# Interface edits in a minibinder against a Streptomyces anti-sigma factor antagonist

The starting design is a 64-residue minibinder that lays two helices against its target, an anti-sigma factor antagonist from Streptomyces. Nothing here is measured: every structure and every effect on binding is a model's prediction.

Target: MIPLPHSPFTLTVEAGPGTVRLHLVGDLDYDTSDELAQHADQCLDTHPDLQDLRLDCTGLRFCDSTGISTLLMIHRKATARNVRLHLDSSPPFLERVLNTTGIRQLFSPAHTSQERDEQASPRDDTL

Starting design: SRAEEAARRKNEAVDVIMSEDLSEGQRRALLRFVLEAAERLAREYPDDAEIFERVKERIERLLQ

Structure prediction before any mutation:
Amino acid sequence: MIPLPHSPFTLTVEAGPGTVRLHLVGDLDYDTSDELAQHADQCLDTHPDLQDLRLDCTGLRFCDSTGISTLLMIHRKATARNVRLHLDSSPPFLERVLNTTGIRQLFSPAHTSQERDEQASPRDDTL
Amino acid sequence: SRAEEAARRKNEAVDVIMSEDLSEGQRRALLRFVLEAAERLAREYPDDAEIFERVKERIERLLQ
Repeated sequence: MIPLPHSPFTLTVEAGPGTVRLHLVGDLDYDTSDELAQHADQCLDTHPDLQDLRLDCTGLRFCDSTGISTLLMIHRKATARNVRLHLDSSPPFLERVLNTTGIRQLFSPAHTSQERDEQASPRDDTL
Repeated sequence: SRAEEAARRKNEAVDVIMSEDLSEGQRRALLRFVLEAAERLAREYPDDAEIFERVKERIERLLQ
């Protein structure tokens, strides 16, 4: 793994006041999900005043069921520390999985055009 | 092996799904997502299909 500069997953960390951003590039699968989980744990442990943890998914090319469960685990850990987990710039394939499984609302979009109130989240959007 | 590691990860995904505070509908949809992944892995690793069949059986019991 280490000798390959293009291994399946690259993660970089950008910290600011109350916000940490993790830039994800590559595939999030059974080989690589531990790296994300470990970095997220470190961010949550070393930033006690953290308010927002943002996963920048611009470079994310693939995410399987292990990747999804890792996002859920990170969400639970963030929530336990009152940190909001965001999936920024998530690609269409990931949005489709999140919507199909009904968990999209767990991950707040920070700068996405928000569905307006009148979008008729049709009654609480019970999906 | 790669197949054994992949199966372990799918079992961990199930563990996470079952421990999260999710609605029944969310939980079932996620379990079906993992089930589909296990089915694909069984086809990709035919020599190790039994390992993924056990993952699939676990998920099917949870979906009952």

Binder helix 1 makes largely polar contacts, with Arg2, Arg9 and Lys10 forming salt bridges to target Asp31, Asp34 and Asp64, respectively. In the following loop, binder Glu20 pairs with target Arg76. On helix 2, Gln26, Ala29, Leu30 and Phe33 cover a more hydrophobic patch that includes target Ile68, Val97, Thr101 and Ile103. Each design is made from, and compared with, the best so far, called the parent.

## Q26N/L30S/F33L

The predicted effect of Q26N/L30S/F33L on affinity is detrimental. In the parent, Gln26 and Leu30 cover target Thr101 to Ile103, and binder Phe33 reaches target Ile68 and Val97. The new design cannot be placed reliably. Smaller side chains may leave this patch underfilled, though no single edit can be blamed.

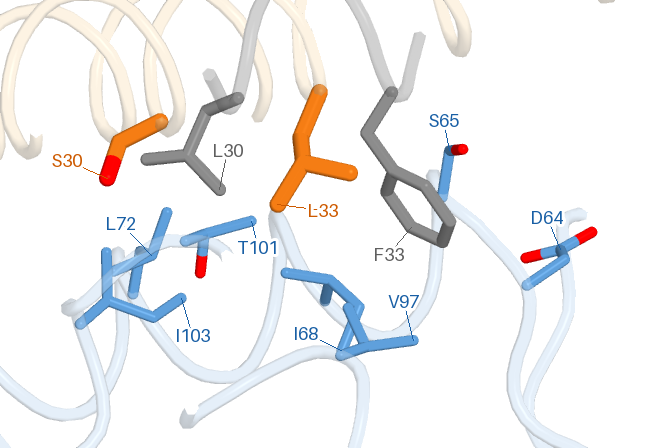
F33L and L30S near target Ile68, Val97, Thr101 and Ile103, with old side chains gray, new ones orange and target residues blue. Each close-up shows one of several predicted models, with close polar atoms joined by dashes; the text goes by what most predictions agree on, which may be fewer bonds.

## A6L/F33V/Y45T

For A6L/F33V/Y45T, the predicted outcome is a loss of affinity. Parent Ala6 rests on target Tyr30, which binder Tyr45 only grazes. The new binding geometry is uncertain, but valine, short and poorly suited to helices, may be a weak substitute for binder Phe33.

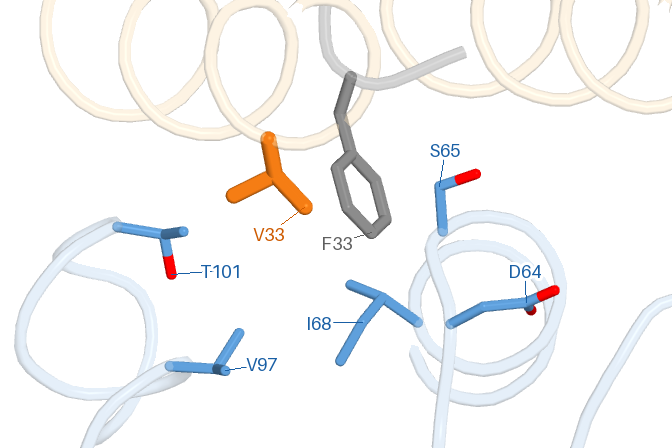
F33V beside target Asp64, Ser65, Ile68 and Val97.

## A29L/F33W/Y45F

Introducing A29L/F33W/Y45F is expected to lower binding. Binder Ala29 and Phe33 lie a helical turn apart, against target Thr101 and Ile68 respectively. Enlarging both could crowd the interface, although no dependable pose is available to confirm this.

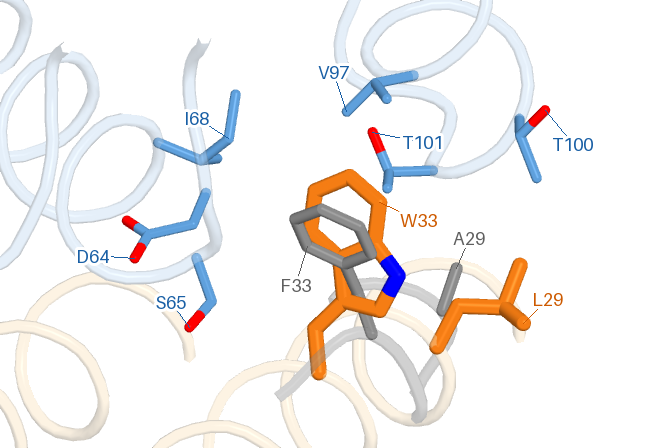
F33W and A29L near target Ile68, Val97, Thr100 and Thr101.

## R9K

Versus the parent, R9K is predicted to be about as good a binder. Lysine loses arginine's hydrogen bond to the backbone of target Tyr30, but keeps the salt bridge to Asp34 and the packing against Tyr30 and Thr66. A long cationic side chain seems sufficient. The parent stays unchanged.

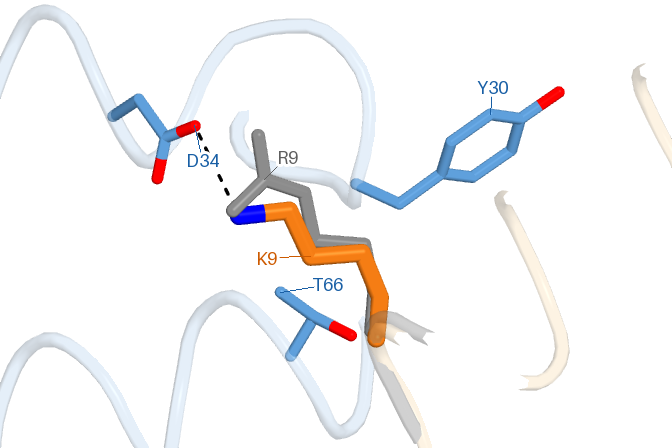
R9K with target Tyr30, Asp34 and Thr66.

## R2Y/A29H/A37T

The R2Y/A29H/A37T design is modelled to associate less readily than the parent. It removes the charge that pairs with target Asp31, and enlarges the binder alanines beside target Thr101 and Ser65. Its placement is unresolved, so the contacts cannot say which change matters.

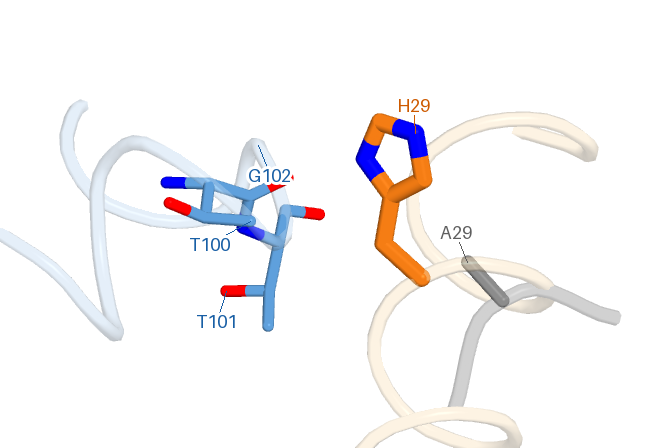
A29H beside target Thr100, Thr101 and Gly102.

## A6G/Q26I/L30Y

A6G/Q26I/L30Y is computed to bind more loosely than the parent, and settles into no clear pose. Glycine removes the methyl group that meets target Tyr30, isoleucine lacks the amide that can hydrogen-bond to target Gly102, and tyrosine may fit poorly against target Thr101 and Ile103. Any of these could contribute.

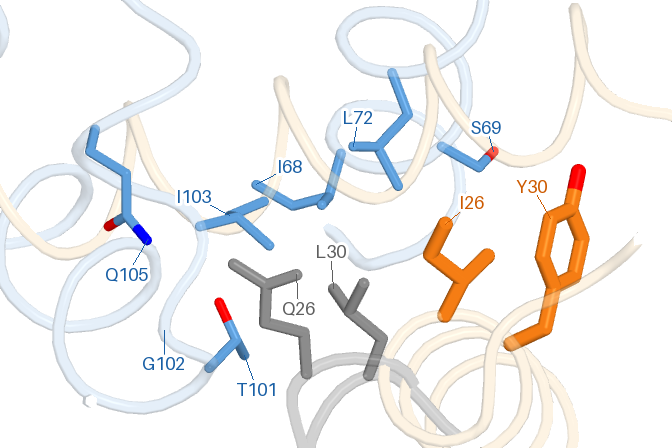
L30Y and Q26I, laid onto the parent's pose, near target Thr101, Gly102 and Ile103.

## Y45F

Essentially no effect on affinity is expected from Y45F. Either ring in this binder loop only brushes target Tyr30, so the hydroxyl appears to add little in this setting. The starting design remains the parent.

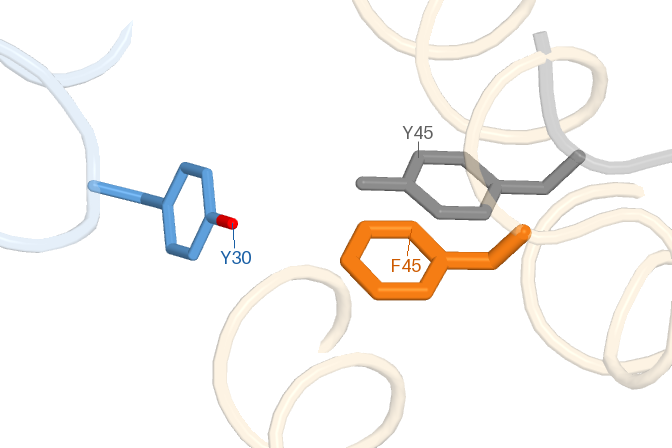
Y45F next to target Tyr30.

## A37D

For A37D, the predicted outcome is a large gain of affinity. Binder Ala37, on helix 2, scarcely reaches target Ser65. Aspartate packs against target Asp64 and Ser65 and hydrogen-bonds to both the backbone and side chain of Ser65. That serine begins a target helix, where free backbone NH groups and the helix dipole typically welcome a carboxylate. This plausibly outweighs the nearby negative charge of target Asp64 and the loss of a hydrogen bond from binder Arg2 to target Tyr30. The A37D design becomes the parent.

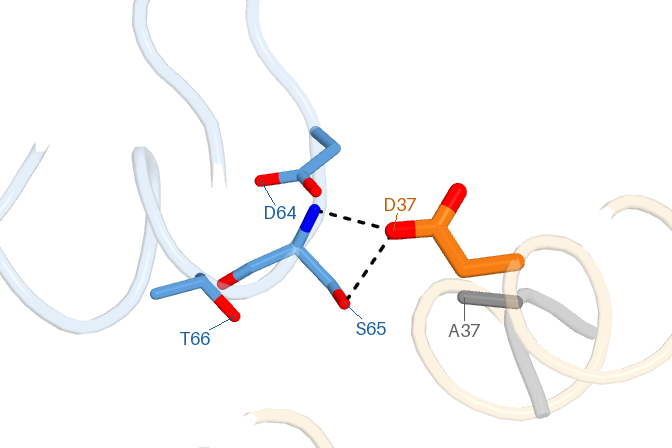
A37D with target Asp64, Ser65 and Thr66.

## K10R/V34N/D37T

Introducing K10R/V34N/D37T is predicted to lower binding sharply. Parent Lys10, Val34 and Asp37 all converge on target Ser65, and the edited design has no trustworthy pose. Disruption of this cluster is a likely cause, though the edits cannot be separated.

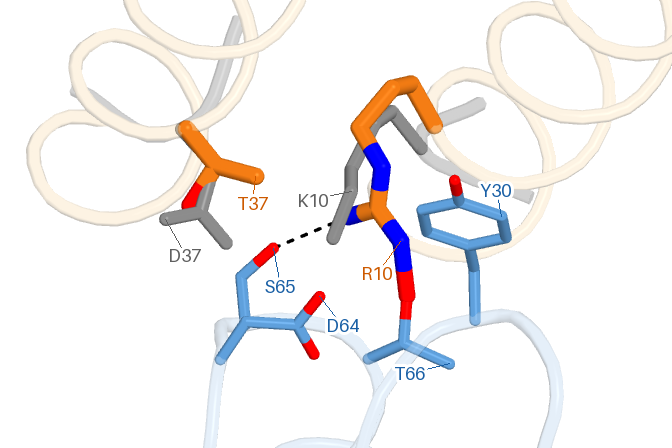
D37T and K10R near target Tyr30, Asp64, Ser65 and Thr66.

## D37S

Against the parent, D37S is predicted to be a much weaker binder. Serine still hydrogen-bonds to target Ser65, but no longer to its backbone, which supports a specific role for the carboxylate. Distant contacts also shift: target Arg76 loses its salt bridge with binder Glu20 and gains a hydrogen bond with binder Ser19, while binder Arg9 and Val16 lose packing.

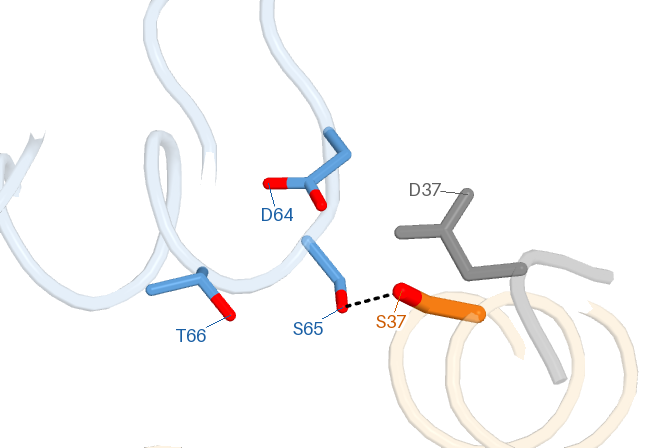
D37S beside target Asp64, Ser65 and Thr66.

## V16W

The V16W design is expected to associate far less readily than the parent. Val16, on binder helix 1, sits against target Ser69 and Met73 in the parent, whereas tryptophan meets Leu72 and Met73. Binder Leu30 also loses contact with target Ile103, suggesting that the bulky ring disturbs the seating of helix 2.

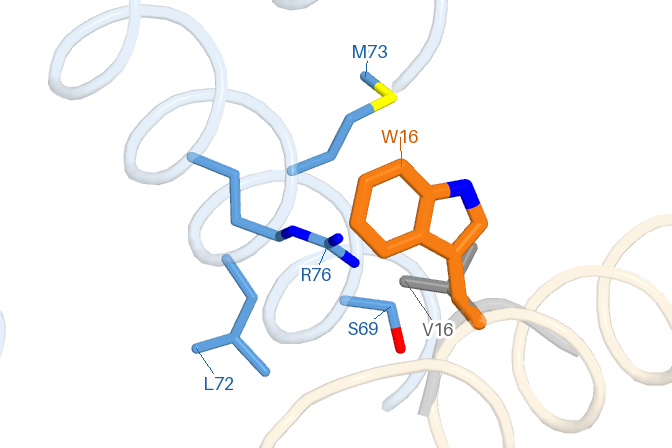
V16W among target Ser69, Leu72, Met73 and Arg76.

## L30E

L30E is modelled to bind much more loosely than the parent. Glutamate stays against target Thr101 and adds a hydrogen bond to it, but gives up leucine's contact with target Ile103. The new bond probably cannot repay the lost packing and the cost of placing a charge on a hydrophobic surface.

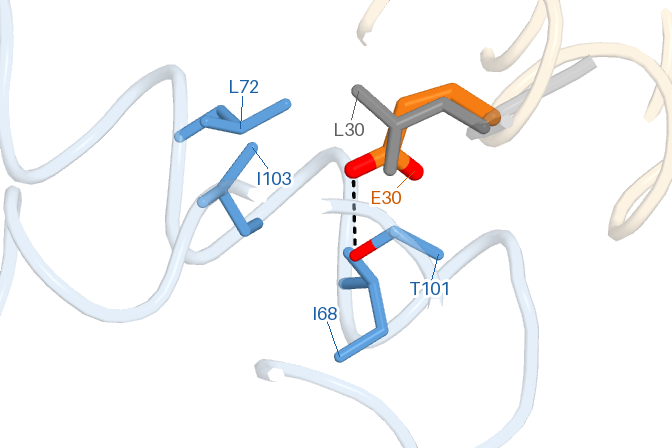
L30E near target Ile68, Leu72, Thr101 and Ile103.

## K10S/D37N/Y45F

The computed effect of K10S/D37N/Y45F on affinity is strongly detrimental. Binder Ser10 loses lysine's salt bridge to target Asp64 and its hydrogen bonds to Ser65 and Thr66. Binder Asn37 bonds to target Ser65 but misses its backbone. In this parent Tyr45 hydrogen-bonds to target Tyr30, against which phenylalanine can only pack. Together, these polar losses seem to outweigh new packing of binder Arg40 against target Phe62.

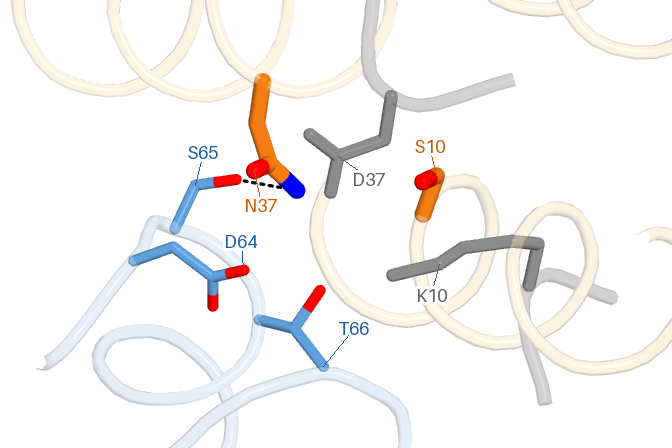
D37N and K10S with target Asp64, Ser65 and Thr66.

## E5F/R9K/F33M

For E5F/R9K/F33M, the prediction is a gain of affinity. Binder Glu5 has no stable partner on the target, whereas phenylalanine lies against target Tyr30. Binder Lys9 retains arginine's contacts, and flexible Met33 covers the same target residues as phenylalanine, including Ile68 and Val97. Binder Val16 and Asp37 lose some packing. The added aromatic contact is a plausible source of the gain, but neither E5F nor F33M is tested alone. All three edits join A37D in the new parent.

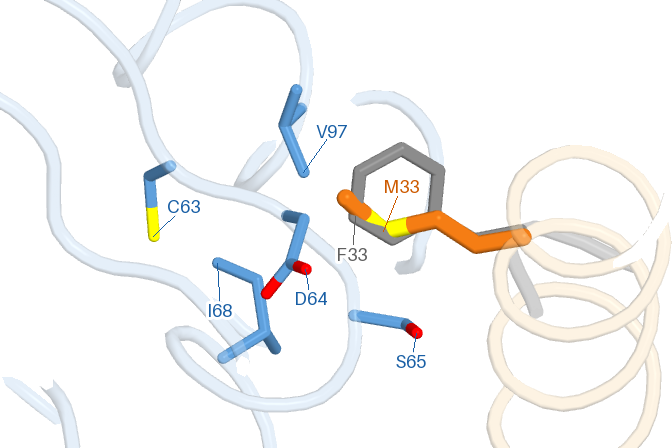
F33M near target Asp64, Ser65, Ile68 and Val97.

## K9R

Introducing K9R is expected to leave binding about the same. Arginine adds a hydrogen bond to the backbone of target Tyr30, while either residue packs against Tyr30 and pairs with target Asp34. The extra bond again appears dispensable, and the parent keeps Lys9.

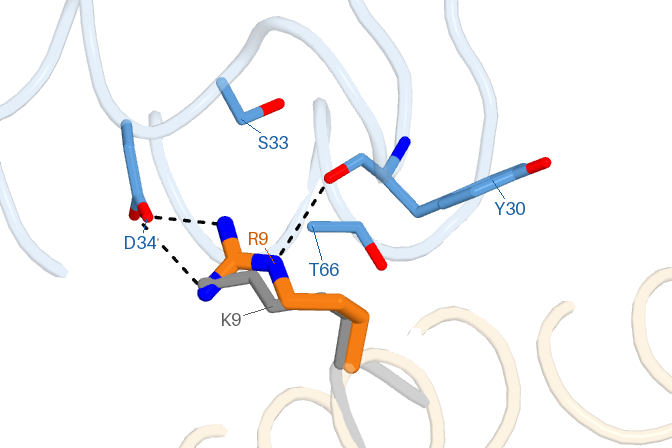
K9R with target Tyr30, Ser33, Asp34 and Thr66.

## R2N

Compared with the parent, R2N is predicted to bind about equally well. The salt bridge to target Asp31 disappears, and asparagine makes no lasting contact in its place. An ion pair at the tip of binder helix 1 may be too exposed to contribute much. The edit is not carried forward.

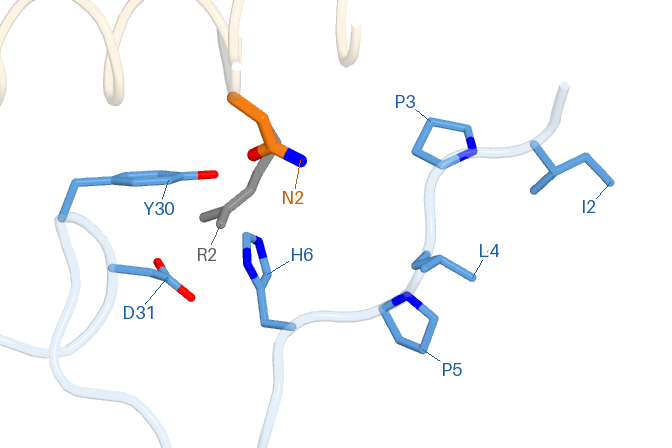
R2N near target Pro5, His6, Tyr30 and Asp31.

## The final design and what the target favors

The best design overall is E5F/R9K/F33M/A37D. It is predicted to bind far better than the starting design, and its interface is modelled with confidence.

Final design: SRAEFAARKKNEAVDVIMSEDLSEGQRRALLRMVLEDAERLAREYPDDAEIFERVKERIERLLQ

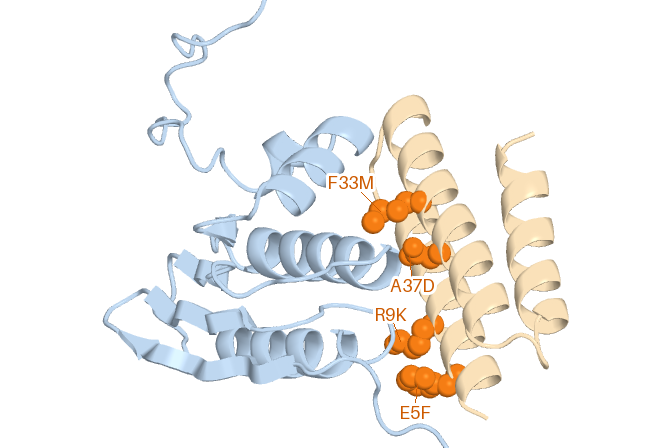
The whole final complex, with the target pale blue, the binder pale orange and the E5F/R9K/F33M/A37D side chains as orange spheres.

The predictions most clearly favor aspartate at binder position 37, where it hydrogen-bonds to both the backbone and side chain of target Ser65. Serine is a poor substitute, and asparagine and threonine appear only in disfavored combinations. Binder Lys10 completes this polar cluster by engaging target Asp64, Ser65 and Thr66, although it is never edited alone.

Around that cluster, the predictions favor moderately sized hydrophobic side chains on the binder: valine at 16, leucine at 30, and methionine or phenylalanine at 33. Target Tyr30 is met by binder Phe5, Ala6, Leu41 and Tyr45, while target Asp34 accepts either lysine or arginine at binder position 9. The charge at binder position 2 appears optional. The models argue against a bulky ring at 16, a negative charge at 30 and loss of the carboxylate at 37, and also against resizing several of the helix 2 contact residues at once.